The target is the bacterial ATP-dependent Clp protease adapter protein ClpS: MPQVRQKLQKPKLYRVLLLDDDYTPMDFVVFILKNFFKKNFEEATRIMLNIHHNGIGECGTYTYEVAEMKIVQVMECARQNEHPLQCVIEAK

The starting binder is a nanobody, numbered sequentially along its chain: QVQLQESGGGLVQPGGSLRLSCAASGSISSFKLLGWYRQPPGKQREWVATITSSGLLLYADSVKGRFAISRDNAKNTVYLQMNDLKPEDTAVYYCNADKNRVQSWGQGTQVTVSS

A model of the two together, with the target as the first chain:
């Protein structure tokens, strides 16, 4: 079979986003940002406030496989703590 | 959307104090987030302090231990007590309120810390 050569492309990046809700405590969102997205307290607090203000907020930008891993980790942590927090991915 | 009006800014020497007030045109008791932001000369607006509806007080690292946010729901007013002021605190200070993702901003009040 003929060999197909593809042009080298830069990896696509994906945004990992958190959605606001009326039930997840604000300090839990700060905890998530610190522990899964390596934010310090002030950065995590700013992101948490932005999530509340805008309904949605960016936590970081990663390759697809890393972004999917972040979603799984965050969603597992939220559900284990009985919080409805939603974490989603968006192509950048 | 609530109307917000800041007051209490001015010129103060380093080490001095000022109290900023933010009067709201309506009830602030239902707002999930009430806060202060500032815009230093030539810089982008930055977060300073927030009080949540549950009473949690949050501060930027640069102002912790020097600034105190509070509110008086009966007067529909948010306060920022600023102590031990430094030249780097010079900025226009803005009051912010958020209800159901509708943000309201005040007009700003100038704080200048200079010898």
């Amino acid at each position: 079979m003929p060999q197909v050569r593809q042009k080298l492309q830069k990896p696509k990046l994906y945004r990992v986003l958190l959605l606001d809700d009326d039930y997840t405590p604000m300090d839990f969102v700060v905890f998530i940002l610190k522990n899964f997205f390596k934010k310090n307290f002030e950065e995590a607090t700013r992101i948490m406030l932005n999530i509340h203000h805008n309904g949605i907020g960016e936590c970081g930008t990663y390759t697809y496989e890393v972004a999917e891993m972040k979603i799984v980790q965050v969603m597992e942590c939220a559900r284990q703590n009985e919080h409805p927090l939603q974490c989603v991915i968006e192509a950048k | 959307q609530v109307q917000l009006q800041e007051s209490g800014g001015g010129l103060v020497q380093p080490g001095g104090s000022l109290r900023l007030s933010c009067a709201a045109s309506g009830s602030i008791s239902s707002f999930k987030l009430l806060g202060w932001y500032r815009q230093p000369p030539g810089k982008q607006r930055e977060w300073v302090a927030t009080i949540t509806s549950s009473g949690l007080l949050l501060y930027a690292d640069s102002v912790k231990g020097r600034f105190a946010i509070s509110r008086d729901n009966a007067k529909n007013t948010v306060y920022l007590q600023m102590n031990d002021l430094k030249p780097e605190d010079t900025a226009v200070y803005y009051c912010n309120a958020d209800k159901n993702r509708v943000q309201s901003w005040g007009q700003g009040t100038q704080v200048t810390v200079s010898s």

All structures and outcomes described here are computed predictions, plausible but untested by experiment.

The first variant combines K32R and L33I in the binder's CDR1 with R101W in CDR3. K32 and L33 lie against target M26 and H52, L33 also reaches L49 and H53, and R101 forms a salt bridge with target D20. The predicted verdict is reduced binding. No reliable pose emerges. Tryptophan cannot keep the salt bridge, although any of the three replacements could be responsible.

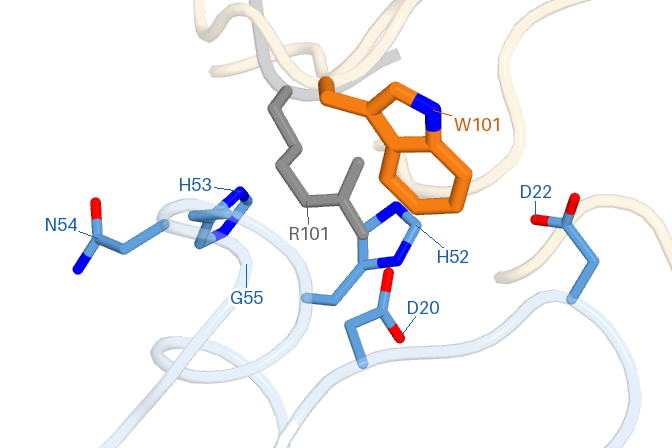
R101W overlaid on the earlier pose near target D20, H53 and G55, with the old side chain gray, the new one orange and target residues blue. These views use one predicted model apiece and draw its polar contacts as dashes; the text goes by what most predictions agree on, which may be fewer bonds.

The next variant carries L58F, D98E and Q103W. In CDR2, L58 touches target T45; in CDR3, D98 hydrogen-bonds to target H53, which Q103 also contacts. This binder is expected to engage the target less tightly than the starting design does. Its placement is uncertain. All three side chains grow, so crowding is a possible cause.

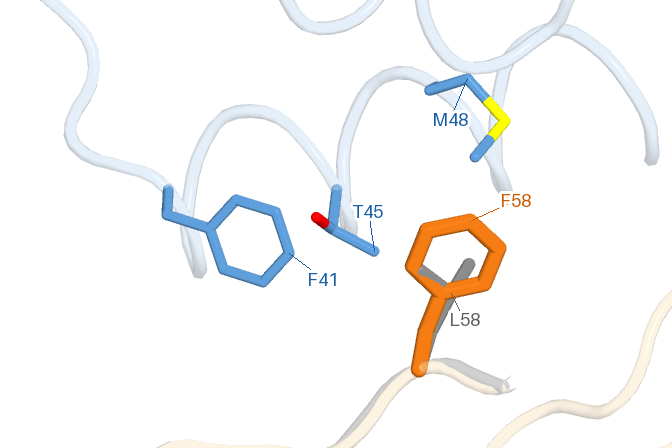
L58F overlaid on the earlier pose near target F41, T45 and M48.

L33E and D98N alter two binder residues that meet target H53, one through packing and the other through a hydrogen bond. Judged against the starting design, the pair confers greatly diminished predicted binding. The model settles on no pose. Glutamate brings charge to a partly hydrophobic patch while asparagine removes a charge beside histidine, and either might be costly.

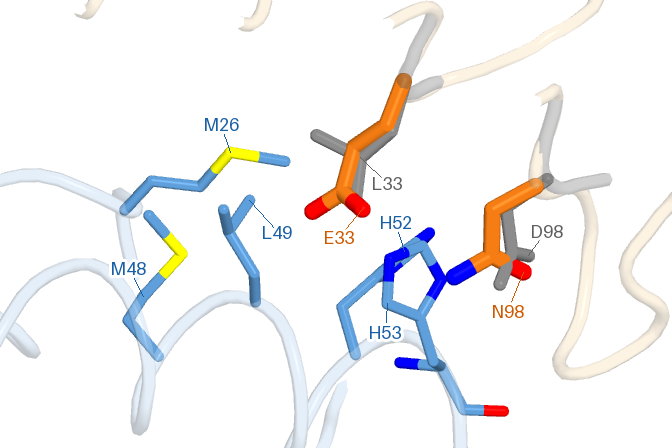
L33E and D98N overlaid on the earlier pose near target M26, L49, H52 and H53.

K32F replaces the lysine lying against target M26 and H52, and D98R replaces the hydrogen-bond partner of target H53. Compared with the starting design, modelled binding is much weaker. Again there is no dependable pose. Reversing the charge at binder position 98 and adding a rigid ring at 32 are both plausible liabilities.

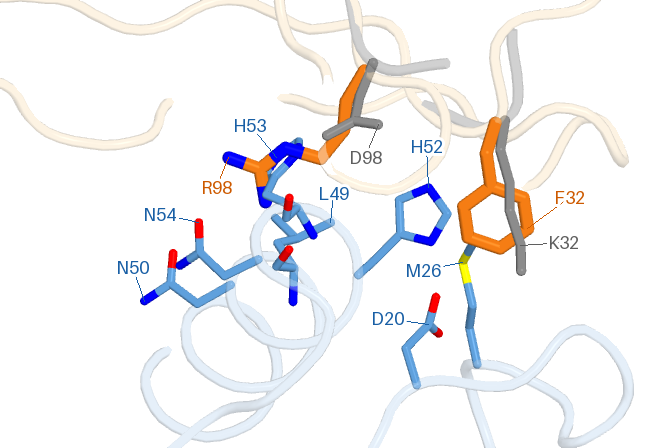
K32F and D98R overlaid on the earlier pose near target M26, H52 and H53.

Another variant combines T52E and L56V in CDR2 with N96Q in CDR3. T52 rests on target M26, L56 has no steady contact, and N96 only grazes target H53. This variant is predicted to engage the target far more strongly, and it becomes the working design.

E52 now lies against target P25 and M26 and hydrogen-bonds to the M26 backbone. V56 meets target M26 and D27, while Q96 remains marginal. Elsewhere, binder K32 gains hydrogen bonds to the backbone of target D21 and T24, and framework W47 trades target E42 for F41. Binder L33 and L58 lose target L49 and T45, respectively. The gain probably reflects a better seating around target M26, secured by the backbone bonds, though no single replacement can be credited.

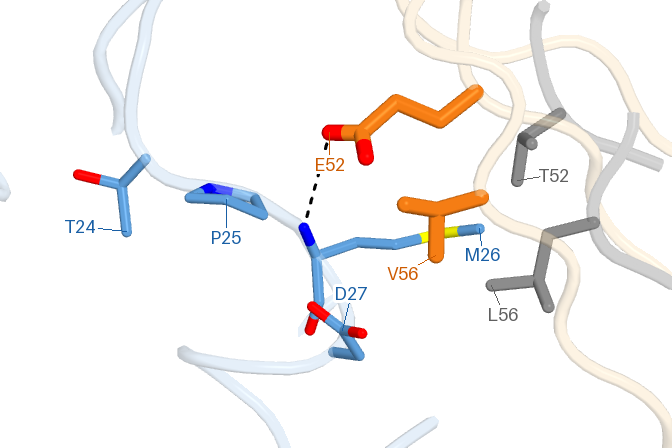
T52E and L56V beside target T24, P25, M26 and D27.

S53N and Y59F both fall in CDR2, where S53 has no steady target contact and Y59 merely brushes target F41. The computed verdict is improved binding, and both join the working design. N53 stays clear of the target and F59 remains peripheral, so the contacts do not explain the gain.

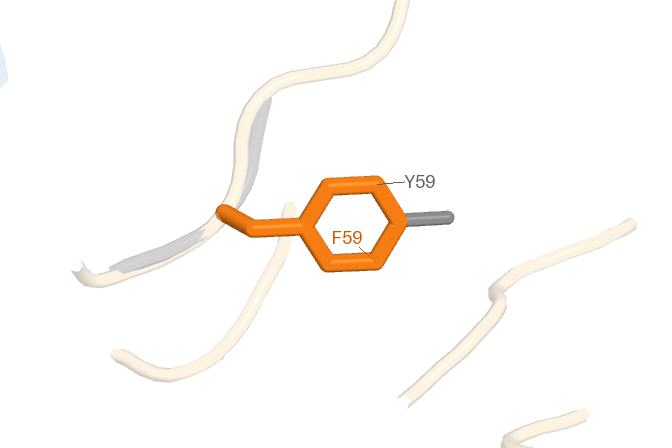
Y59F, with no target residue close enough to be drawn.

K32F, V56L and L58F are then made together. Binder K32 bonds to the backbone of target D21 and T24, V56 touches target M26 and D27, and L58 sits against target M26 and F41. This binder is predicted to engage the target far less tightly than the working design does. It takes a different pose, with F32 on target M26, D27, V30 and M48, L56 on F41 and E42, and F58 on the helix from E42 to L49. These new contacts apparently cannot compensate for the lost arrangement, including backbone bonds that a phenyl ring cannot make.

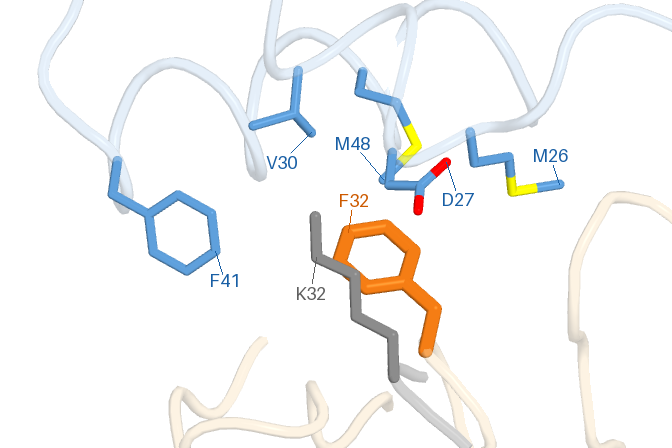
K32F, with the old binder overlaid on the new pose, near target M26, D27, V30 and M48.

V56L alone restores the original leucine where valine touches target M26 and D27. Judged against the working design, it confers sharply diminished predicted binding. No trustworthy pose remains. One extra carbon and a shifted branch point suffice, suggesting that this spot needs valine's compact shape.

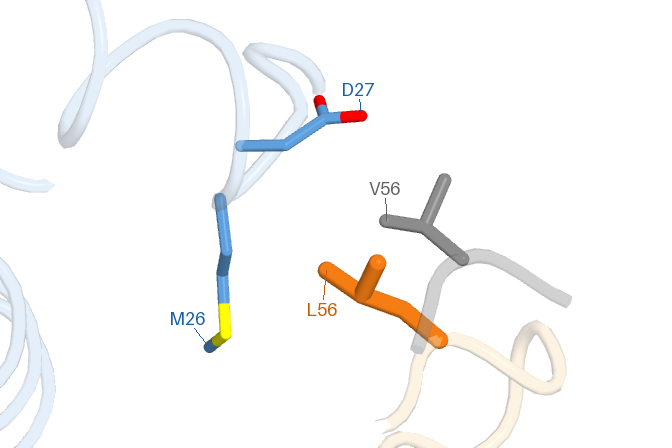
V56L beside target M26 and D27.

T50H changes a small CDR2 residue that contacts target M26. Relative to the working design, expected binding is much weaker. The binder cannot be placed with confidence, perhaps because an imidazole ring needs more room than the methionine leaves.

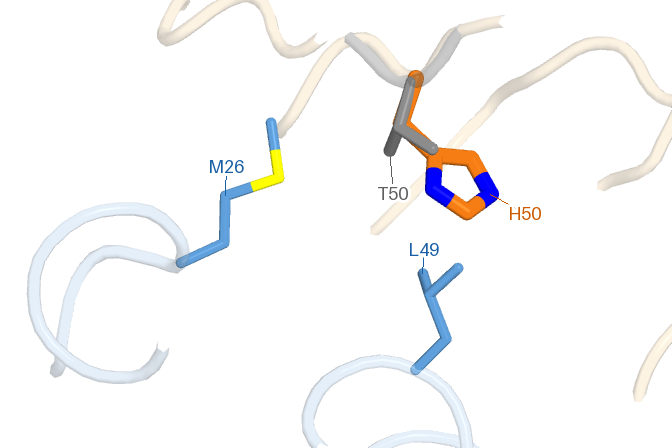
T50H overlaid on the earlier pose near target M26 and L49.

E52V is paired with L58F. Binder E52 contacts target P25 and bonds to the M26 backbone, while L58 touches target M26 and F41. The variant is predicted to engage the target far less strongly than the working design. V52 keeps only the M26 packing, and F58 spreads across target D27, V30, F41, T45 and M48. Binder K32 loses both backbone bonds and W47 loses target F41, although binder D61 and K64 pick up contacts. Broader hydrophobic packing seems a poor exchange for three backbone hydrogen bonds.

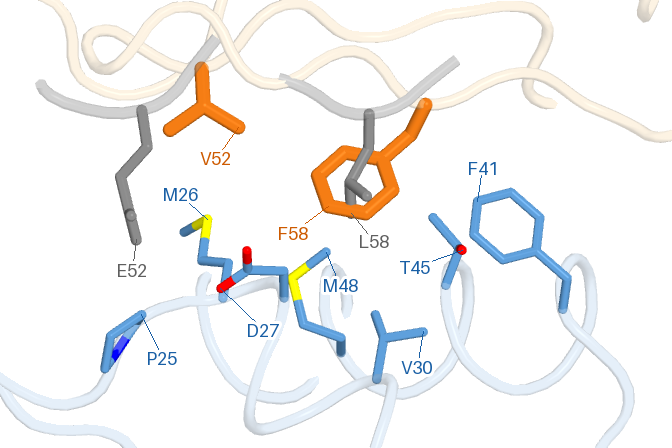
L58F and E52V near target P25, M26, V30, F41 and M48.

D98N by itself changes the aspartate that lies against target H52 and H53 and hydrogen-bonds to the latter. The predicted verdict is greatly reduced binding. The model finds no convincing pose. Asparagine is nearly the same size, so the carboxylate's charge or its pair of acceptor oxygens probably matters.

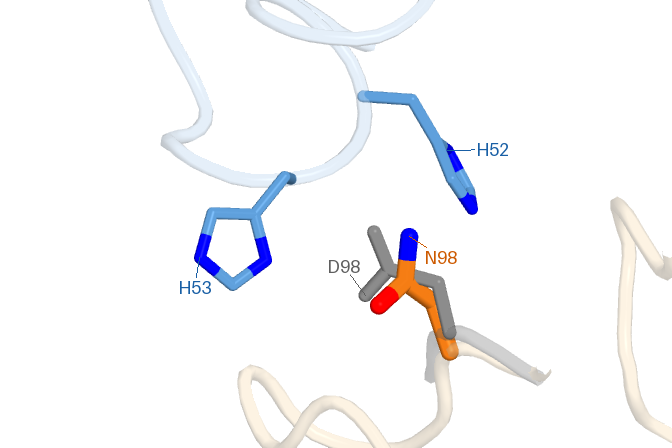
D98N overlaid on the earlier pose beside target H52 and H53.

The following variant carries K32Y, F59L and R101F. Binder K32 bonds to the target's D21 and T24 backbone, F59 skims target F41, and R101 pairs with target D20 while touching N54 and G55. This binder is expected to engage the target much less tightly than the working design does. The pose changes: Y32 lies on target M26 and M48, L59 has no steady contact, and F101 only brushes target Y23 to M26. Removing two positive charges that face an acidic loop may be what displaces it.

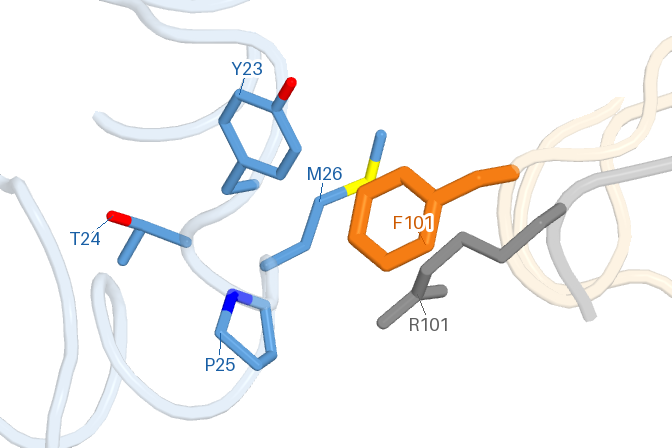
R101F, with the old binder overlaid on the new pose, near target Y23, T24, P25 and M26.

L33P, V56N and L58K replace three hydrophobic binder residues around target M26, which also touch target H52, D27 and F41, respectively. Judged against the working design, they confer far poorer modelled binding. No pose is well defined. Polar side chains likely suit the methionine badly, and proline may distort CDR1.

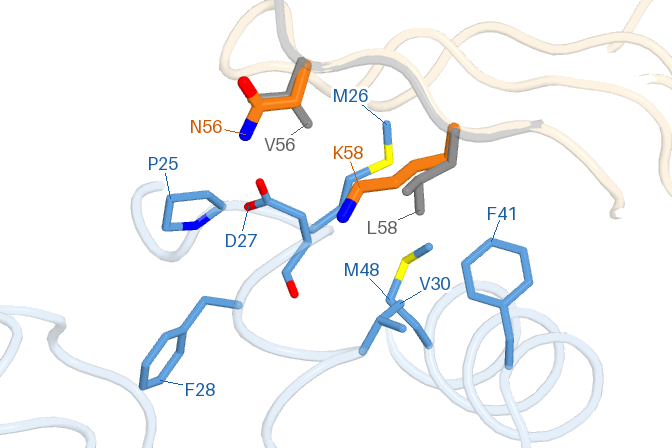
L58K and V56N overlaid on the earlier pose near target M26, D27 and F41.

I51V trims a CDR2 residue that makes only glancing contact with target M26. Compared with the working design, predicted binding is stronger, and the replacement is carried forward. V51 is just as peripheral, so the contacts offer no explanation; a subtle adjustment within the binder is possible.

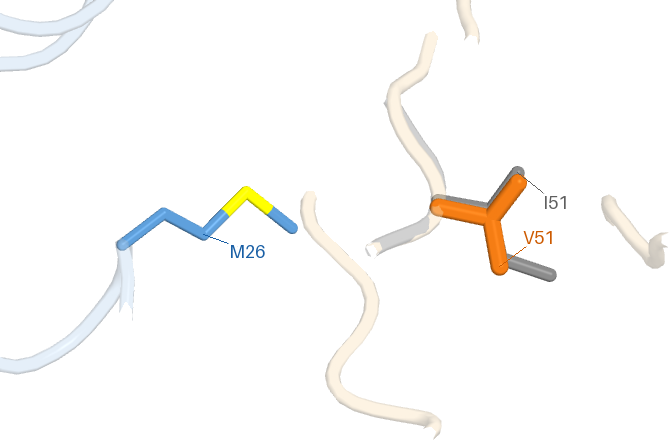
I51V near target M26.

K32I alone replaces the lysine that bonds to the backbone of target D21 and T24 and lies against D22 and H52. The variant is predicted to engage the target far less strongly than the working design. The binder shifts pose, and I32 touches only target M26. Isoleucine lacks both lysine's reach and its amino group, which supports the idea that the backbone bonds hold the binder in register.

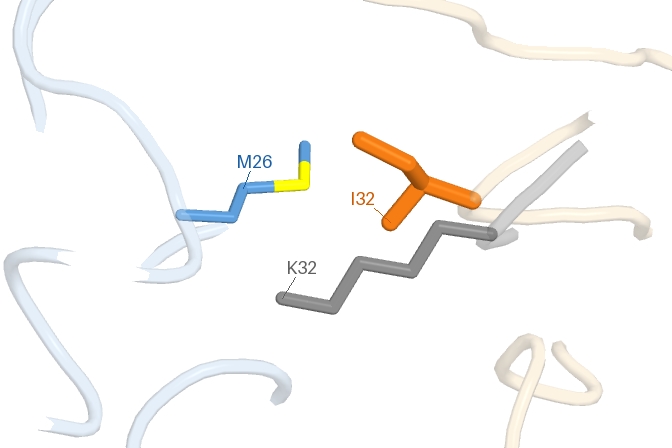
K32I, with the old binder overlaid on the new pose, beside target M26.

L33Q, L58K and D98Q alter the two binder leucines on target M26 and the aspartate bonded to target H53. The computed verdict is greatly reduced binding. No credible pose results. The variant likely sacrifices both hydrophobic packing and the carboxylate contact, though their shares cannot be separated.

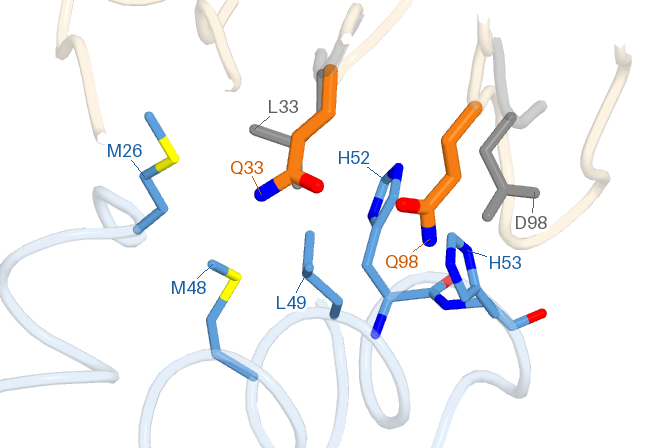
L33Q and D98Q overlaid on the earlier pose near target M26, H52 and H53.

The best design carries I51V, T52E, S53N, L56V, Y59F and N96Q. Its interface is modelled with confidence, and it is predicted to bind far better than the starting nanobody.

Its sequence is: QVQLQESGGGLVQPGGSLRLSCAASGSISSFKLLGWYRQPPGKQREWVATVENSGVLLFADSVKGRFAISRDNAKNTVYLQMNDLKPEDTAVYYCQADKNRVQSWGQGTQVTVSS

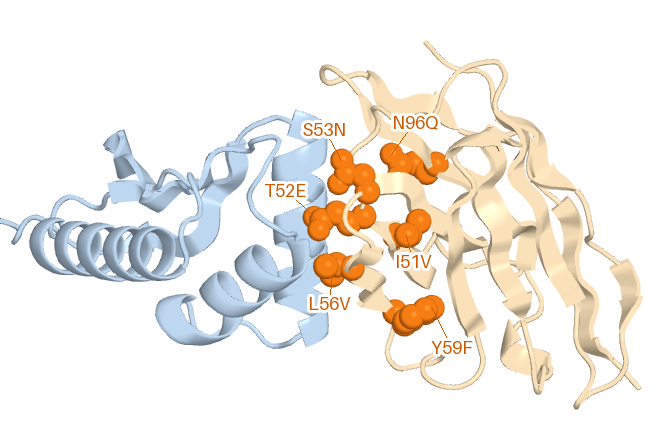
The final complex, with the target pale blue, the binder pale orange and side chains that differ from the start as orange spheres.

The predictions favor a binder that surrounds target M26 with modestly sized, uncharged side chains: L33, T50, V56 and L58. Beside them, binder W47 covers target F41, T45 and L49. Polar contacts appear to fix the orientation, with binder K32 reaching the backbone of target D21 and T24, E52 bonding to the M26 backbone, and D98 engaging target H53. Binder R101 and Q103 border target H53 to G55, although the salt bridge from R101 to target D20 is absent from the final model.

Single replacements give the clearest warnings: avoid added bulk at binder positions 50 and 56, a hydrophobic substitute for K32, and loss of the carboxylate at 98. Combined replacements argue more tentatively against polar residues at 33 and 58, phenylalanine at 58, valine at 52 and aromatic rings at 101. Conservative changes at the margins can help, but at the center the predictions favor a snug fit and intact hydrogen bonds over additional hydrophobic surface.